Substitutions in a minibinder against a Roseateles HTH araC/xylS-type domain-containing protein

Target sequence: MEPALHHIDAHLGEPLRLEALAELCGLSVWRFATVFRQRMGLSPYRYVSERRARHAQDLLRQGVPPARAASEAGFYDQSHMNRRLKLLCGLTPSEARQPAPAR

Starting binder sequence: MKSVEIEVNGKRYRFEIIEAHIDAEEGVYLFFAFIRDAETGELLPGIAVIEVHVDDNPSYNHVDVIFANEKGVKRYTLRDAELAARVLSELLQ

Computed backbone of the complex, before any changes:
């Protein structure tokens, strides 16, 4: 799984290629999807979504405009990013630009 | 056994579903399938993965088909939101 995790973090702005991750791990696509879920506790797609949300938070904190942060983090658009930030991290884009919450 | 017919790169296939991994929150549905030639009924080598992607904005909906056999792995992206809806309708009933 480590080669797949490294690849995901290095290519967040690009489409997820399930077959490429499987190849890095020396597994068939079907086996990779099964083993990833078993070991990580979530699907490859959910894992990538969570990593993209964190990456988008970092970009927003650096002052990157929301539309660009969405594109660079690999979301379809700003609305998609906003929904994933809210769902996965409980944050609006404004909240994501702030340092760790004081409360 | 559920199945769905999809035309990929000019050829019609019938995919017979073996297993599904559903992540509705991500809007991603994976269907693992045996592959048949839709014209002849012949069982073809390997396994297919049908990825159905759905979003709140349906213009982003699409279907990817991954063919995996001893010759290699090949992904085809079908930018067709109506196909995505049909595949889910046929496989999730």
């Amino acid at each position: 799984m480590e080669p797949a995790l490294h690849h995901i973090d290095a290519h967040l702005g690009e489409p997820l290629r399930l077959e490429a991750l499987a190849e890095l791990c020396g597994l068939s696509v079907w086996r990779f999807a099964t083993v990833f879920r078993q070991r990580m506790g979530l699907s490859p797609y959910r894992y990538v979504s969570e990593r993209r949300a964190r990456h988008a938070q970092d970009l927003l904190r650096q002052g990157v405009p929301p539309a660009r942060a969405a594109s660079e983090a690999g979301f379809y658009d700003q609305s998609h990013m906003n929904r994933r930030l809210k769902l996965l991290c409980g944050l609006t884009p404004s909240e994501a630009r702030q340092p760790a919450p004081a409360r | 056994m559920k199945s769905v017919e999809i035309e990929v790169n000019g050829k019609r296939y019938r995919f017979e579903i073996i297993e599904a991994h559903i992540d509705a929150e991500e809007g991603v549905y994976l269907f693992f399938a045996f592959i048949r030639d839709a014209e002849t009924g012949e069982l073809l080598p390997g396994i297919a993965v049908i990825e159905v992607h759905v979003d709140d904005n349906p213009s982003y909906n699409h279907v990817d088909v991954i063919f995996a056999n001893e010759k290699g792995v090949k992904r085809y992206t079908l930018r067709d939101a109506e196909l995505a809806a049909r595949v889910l309708s046929e496989l999730l009933q």

All structures and binding outcomes described here were computed, and none was measured in an experiment.

1. E19D/Y60R vs. the starting binder, the first template: a large advantage to the template in predicted binding. Binder E19, on strand 2, had hydrogen-bonded to target W30 and rested against it, while binder Y60, in a loop, lay against target Y76 and D77 and hydrogen-bonded to the latter. The variant could not be placed reliably on the target. Either the shorter acid or the loss of the aromatic ring may have been responsible.

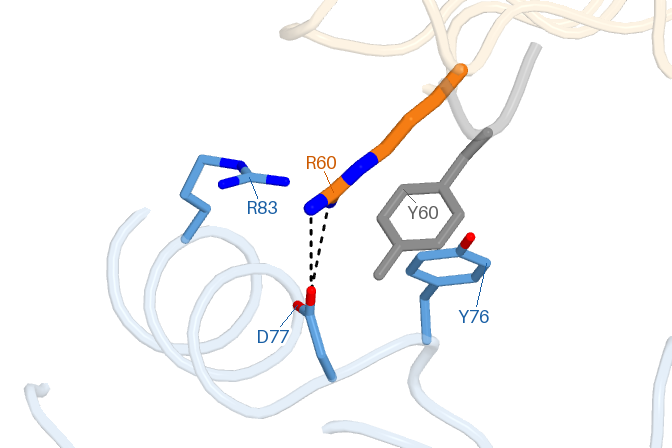
Y60R beside target Y76, D77 and R83, with the old side chain gray, the new one orange and target residues blue. Each close-up shows one of several predicted models, with close polar atoms joined by dashes; the text goes by what most predictions agree on, which may be fewer bonds.

2. Relative to the template, E19D/H21Q seemed to leave predicted complex formation about the same. Binder D19 kept both the hydrogen bond and the packing with target W30. Binder Q21, also on strand 2, touched target A33 as the histidine had and added a hydrogen bond to target T34. The pair brought no net gain, and the template was kept.

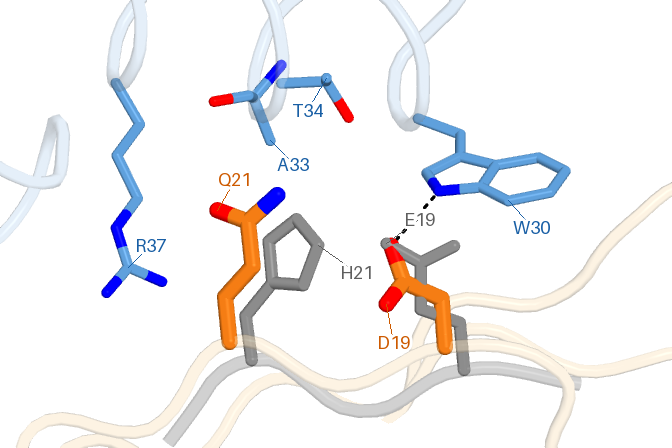
H21Q and E19D with target W30, A33, T34 and R37.

3. I18L/E19D: modelled binding deteriorated sharply versus the template. Binder I18 and E19 had both leaned on target W30, and the variant had no dependable bound structure. Since E19D had been tolerated in variant 2, the cause could have been the leucine or the reshaping of two neighbors of the same indole ring at once.

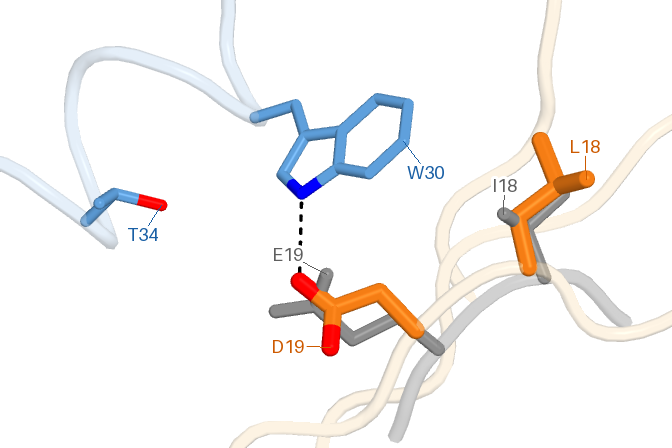
E19D and I18L with target W30 and T34.

4. E51K/D56Y vs. the template: predicted binding strongly favored the template. Binder E51, on strand 4, had hydrogen-bonded to target Y45, and binder loop residue D56 had formed a salt bridge with target R83. No convincing complex emerged. Lysine cannot accept a hydrogen bond as a carboxylate does, and tyrosine offers arginine no opposite charge, so both substitutions were plausible liabilities.

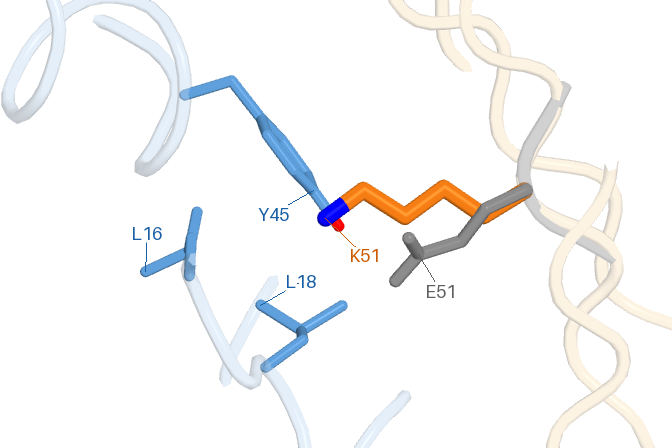
E51K overlaid on the template's pose, with target L16, L18 and Y45.

5. Relative to the template, D23N/R75Y was predicted to disfavor complex formation heavily. Binder D23, on strand 2, had hydrogen-bonded to target S43. Binder R75, on strand 6, had formed a salt bridge with target E19 while sitting near the like charge of target R17. Losing that bridge may have outweighed any relief from repulsion, but the variant's placement was uncertain, and D23N could also have contributed.

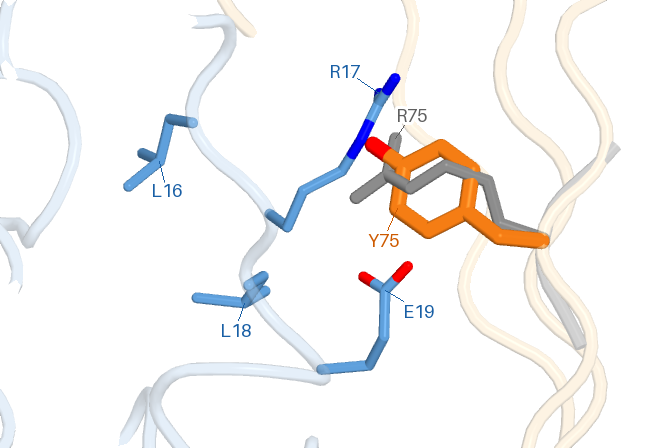
R75Y overlaid on the template's pose, with target L16, R17, L18 and E19.

6. I22Y/E26W: computed binding fell far below that of the template. Binder I22, on strand 2, had only grazed target R37, whereas binder loop residue E26 had lain against target R46, hydrogen-bonded to target S49 and paired with the charge of target R84. The variant found no reliable pose. A bulky, neutral tryptophan probably suited this polar, positive patch poorly, though its effect was not isolated.

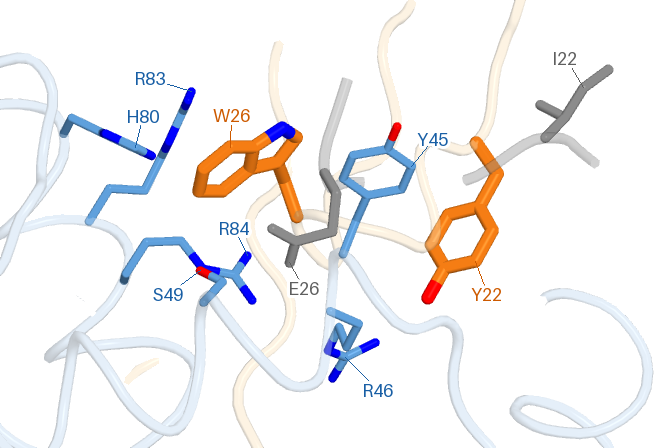
E26W and I22Y with target Y45, R46, S49, H80, R83 and R84.

7. D23N/Y60F vs. the template: the template led by a wide margin in predicted binding. The substitutions removed the charge from the binder's partner for target S43 and the hydroxyl from its partner for target D77. Although both roughly preserved shape, the complex could no longer be modelled with confidence, suggesting that at least one of these polar features mattered.

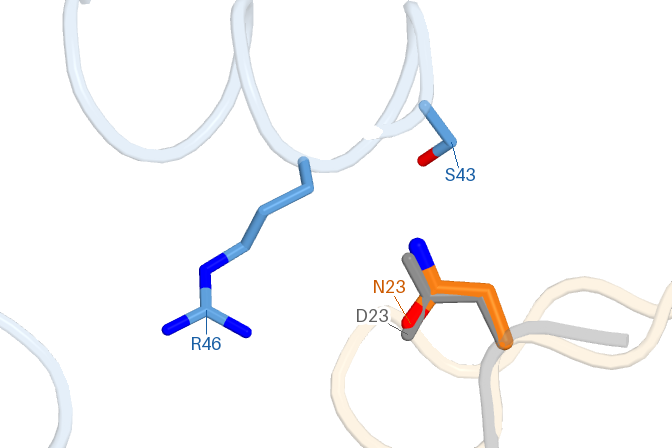
D23N overlaid on the template's pose, with target S43 and R46.

8. Relative to the template, K11R/D56E seemed to disfavor the modelled complex strongly. Binder position 11, on strand 2, had no consistent contact with the target before or after. Binder E56 retained the aspartate's packing and salt bridge with target R83. The contacts therefore did not explain the loss.

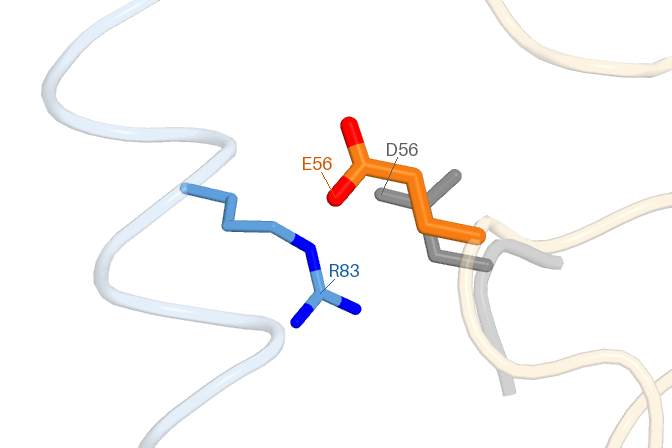
D56E with target R83.

9. E51D/Y60I: expected binding deteriorated greatly versus the template, and the bound arrangement was left in doubt. The shorter acid at binder position 51 may have struggled to reach target Y45. At binder position 60, isoleucine offered neither the flat ring nor the hydroxyl that tyrosine had presented to target Y76 and D77.

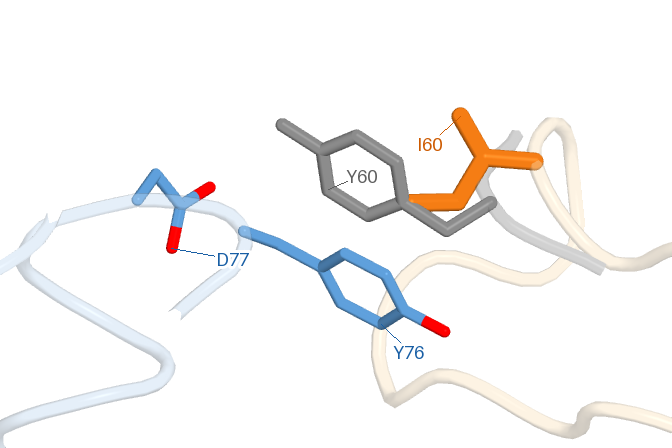
Y60I overlaid on the template's pose, with target Y76 and D77.

10. V28I/D56P vs. the template: advantage to the template in predicted binding, by less than in the earlier losses. Binder I28, on strand 3, rested on target Y45 as the valine had. Binder P56 still touched target R83 but could not form the salt bridge. That loss was a plausible cause, although a stiffer loop or the larger I28 could also have played a part.

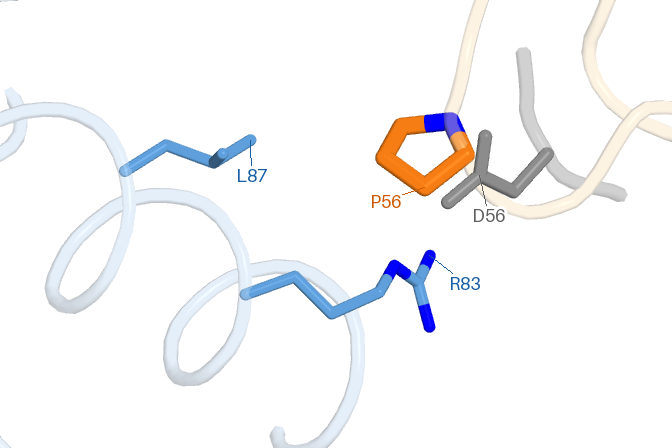
D56P with target R83 and L87.

11. Relative to the template, H21Q/V49A was predicted to favor complex formation, and this variant became the template. Binder Q21 again kept contact with target A33 and added a hydrogen bond to target T34. On binder strand 4, V49 had packed against target V29, which the alanine scarcely reached. Meanwhile binder F32 gained contact with target V29, and binder L30 traded target Y45 for target L18. The smaller side chain may have let these strand 3 residues settle differently. Neither substitution was tested alone, so the credit could not be divided.

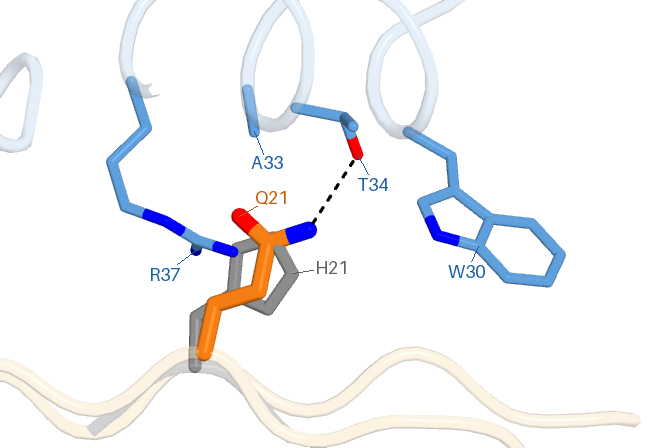
H21Q with target W30, A33, T34 and R37.

12. E19I/E26A: modelled binding dropped steeply versus the new template, with no trustworthy pose. Isoleucine at binder position 19 had no side-chain group to hydrogen-bond with target W30. Alanine at binder position 26 lacked both the carboxylate that had engaged target S49 and R84 and most of the chain that had lain along target Y45 and R46. Either loss could have accounted for the result.

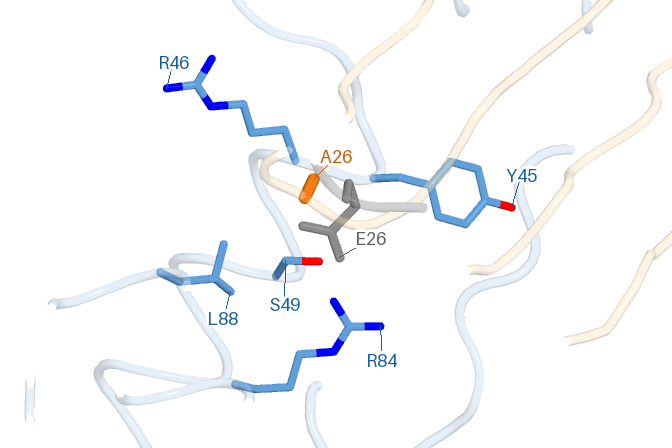
E26A with target Y45, R46, S49, R84 and L88.

13. E51D/D55K vs. the template: a large predicted binding advantage to the template. Binder E51 had packed against and hydrogen-bonded to target Y45, and binder loop residue D55 had formed a salt bridge with target R83. The variant's position on the target was unresolved. Lysine would be expected to repel that arginine, but E51D, shared with variant 9, was also suspect.

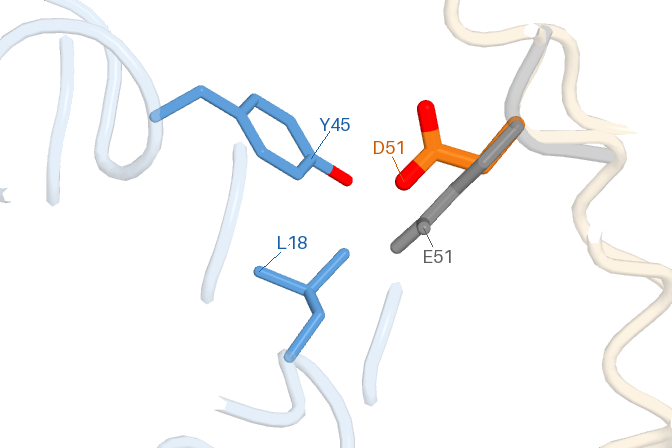
E51D overlaid on the template's pose, with target L18 and Y45.

14. Relative to the template, E26D/Y60I made complex formation look far less favorable in the prediction, and no clear binding mode remained. Aspartate kept the charge at binder position 26 but may have been too short to span target S49 and R84. Y60I again removed the ring beside target Y76 and the hydroxyl for target D77, so a need for glutamate's length remained an inference.

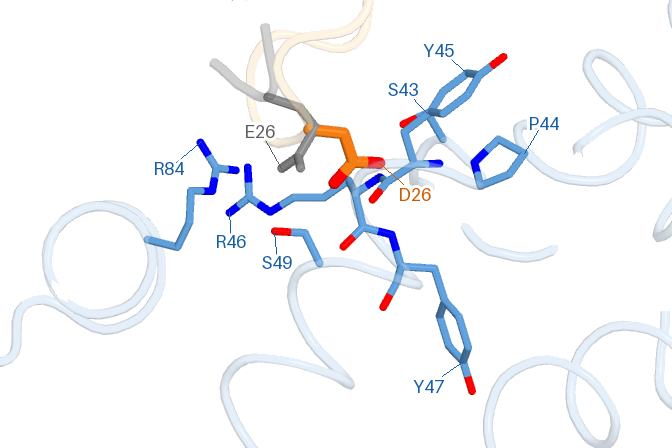
E26D overlaid on the template's pose, with target residues including Y45, R46, S49 and R84.

15. E26S/Y60L: computed binding was much poorer than the template's, and the binder could not be positioned with confidence. Serine could not replace the salt bridge to target R84, nor leucine the hydrogen bond to target D77. At least in combination, a small polar group and a purely hydrophobic one appeared insufficient at these binder positions.

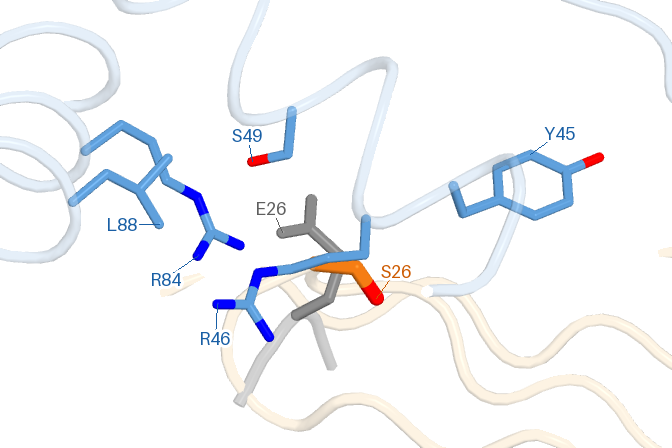
E26S with target Y45, R46, S49, R84 and L88.

16. D56F/I66F vs. the template: the template was far ahead in predicted binding. In the template, binder D56 lay against target R83, and binder I66, on strand 5, against target E19. The variant gave no credible bound model. Large nonpolar rings may have crowded these charged target residues, and D56F also removed an acid from beside a basic patch.

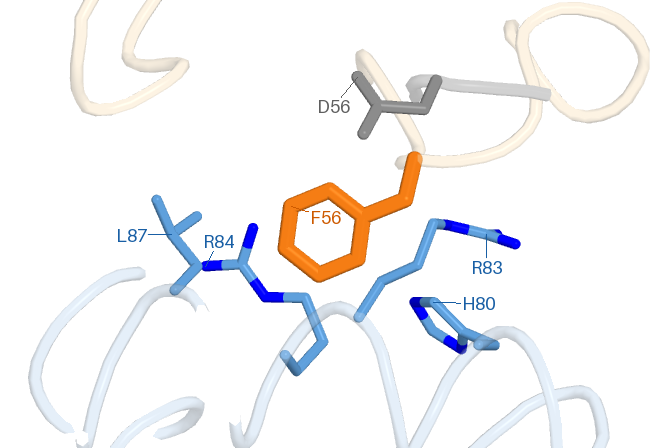
D56F overlaid on the template's pose, with target H80, R83, R84 and L87.

17. Relative to the template, I18L/L78M seemed to favor the modelled complex, and both substitutions were kept. Binder L18 rested on target W30 as the isoleucine had, and binder position 78, on strand 6, made no lasting target contact in either form. Elsewhere, binder E26 gained a salt bridge with target R46, binder L30 regained target Y45, and binder Y60 again packed against target D77. The benefit may thus have come from a subtle change in fit, attributable to neither substitution alone. The contrast with variant 3 suggested that the outcome with I18L depended on the substitutions accompanying it.

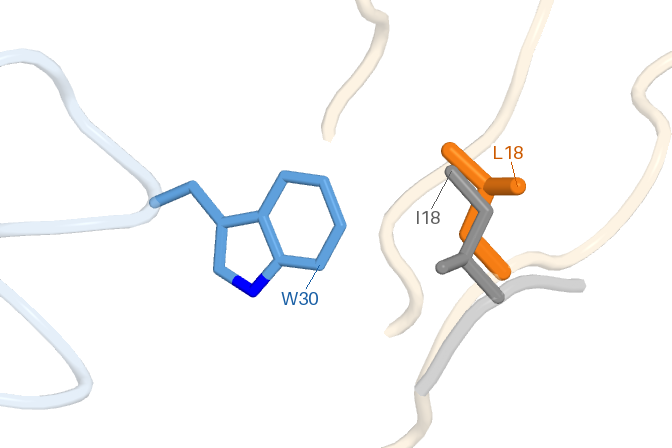
I18L with target W30.

The best design was variant 17, carrying I18L/H21Q/V49A/L78M. Its predicted binding was far better than that of the starting binder, and its interface was modelled with confidence.

Final binder sequence: MKSVEIEVNGKRYRFEILEAQIDAEEGVYLFFAFIRDAETGELLPGIAAIEVHVDDNPSYNHVDVIFANEKGVKRYTMRDAELAARVLSELLQ

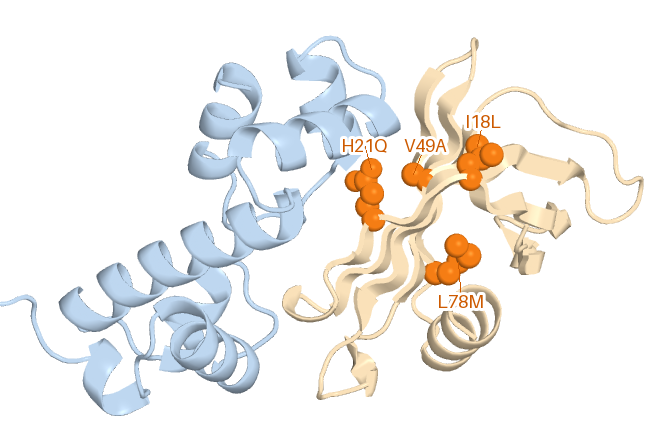
The final complex, with the target pale blue, the binder pale orange and the side chains of I18L/H21Q/V49A/L78M as orange spheres.

The predictions favored acidic binder loops facing the target's arginines: binder E25 and E26 at target R46 and R84, and binder D55 and D56 at target R83. They also favored a hydrophobic sheet face, with binder L18 and F32 against target W30 and binder V28 and L30 against target Y45, accompanied by a small alanine at binder position 49. Hydrogen bonds ran from binder E19, Q21, D23, E51 and Y60 to target W30, T34, S43, Y45 and D77, respectively. Binder I66, V73 and R75 gathered around target E19, with the arginine supplying the opposite charge.

The predictions argued against removing or reversing interface charges and against putting bulky aromatics in their place. Every variant that replaced binder D23, E26, E51, D56 or Y60 lost predicted binding, even when the replacement was conservative. Because substitutions always came in pairs, no single one was shown to be the cause, but the computed pattern favored keeping those exact acids and that tyrosine while making modest adjustments along the strands.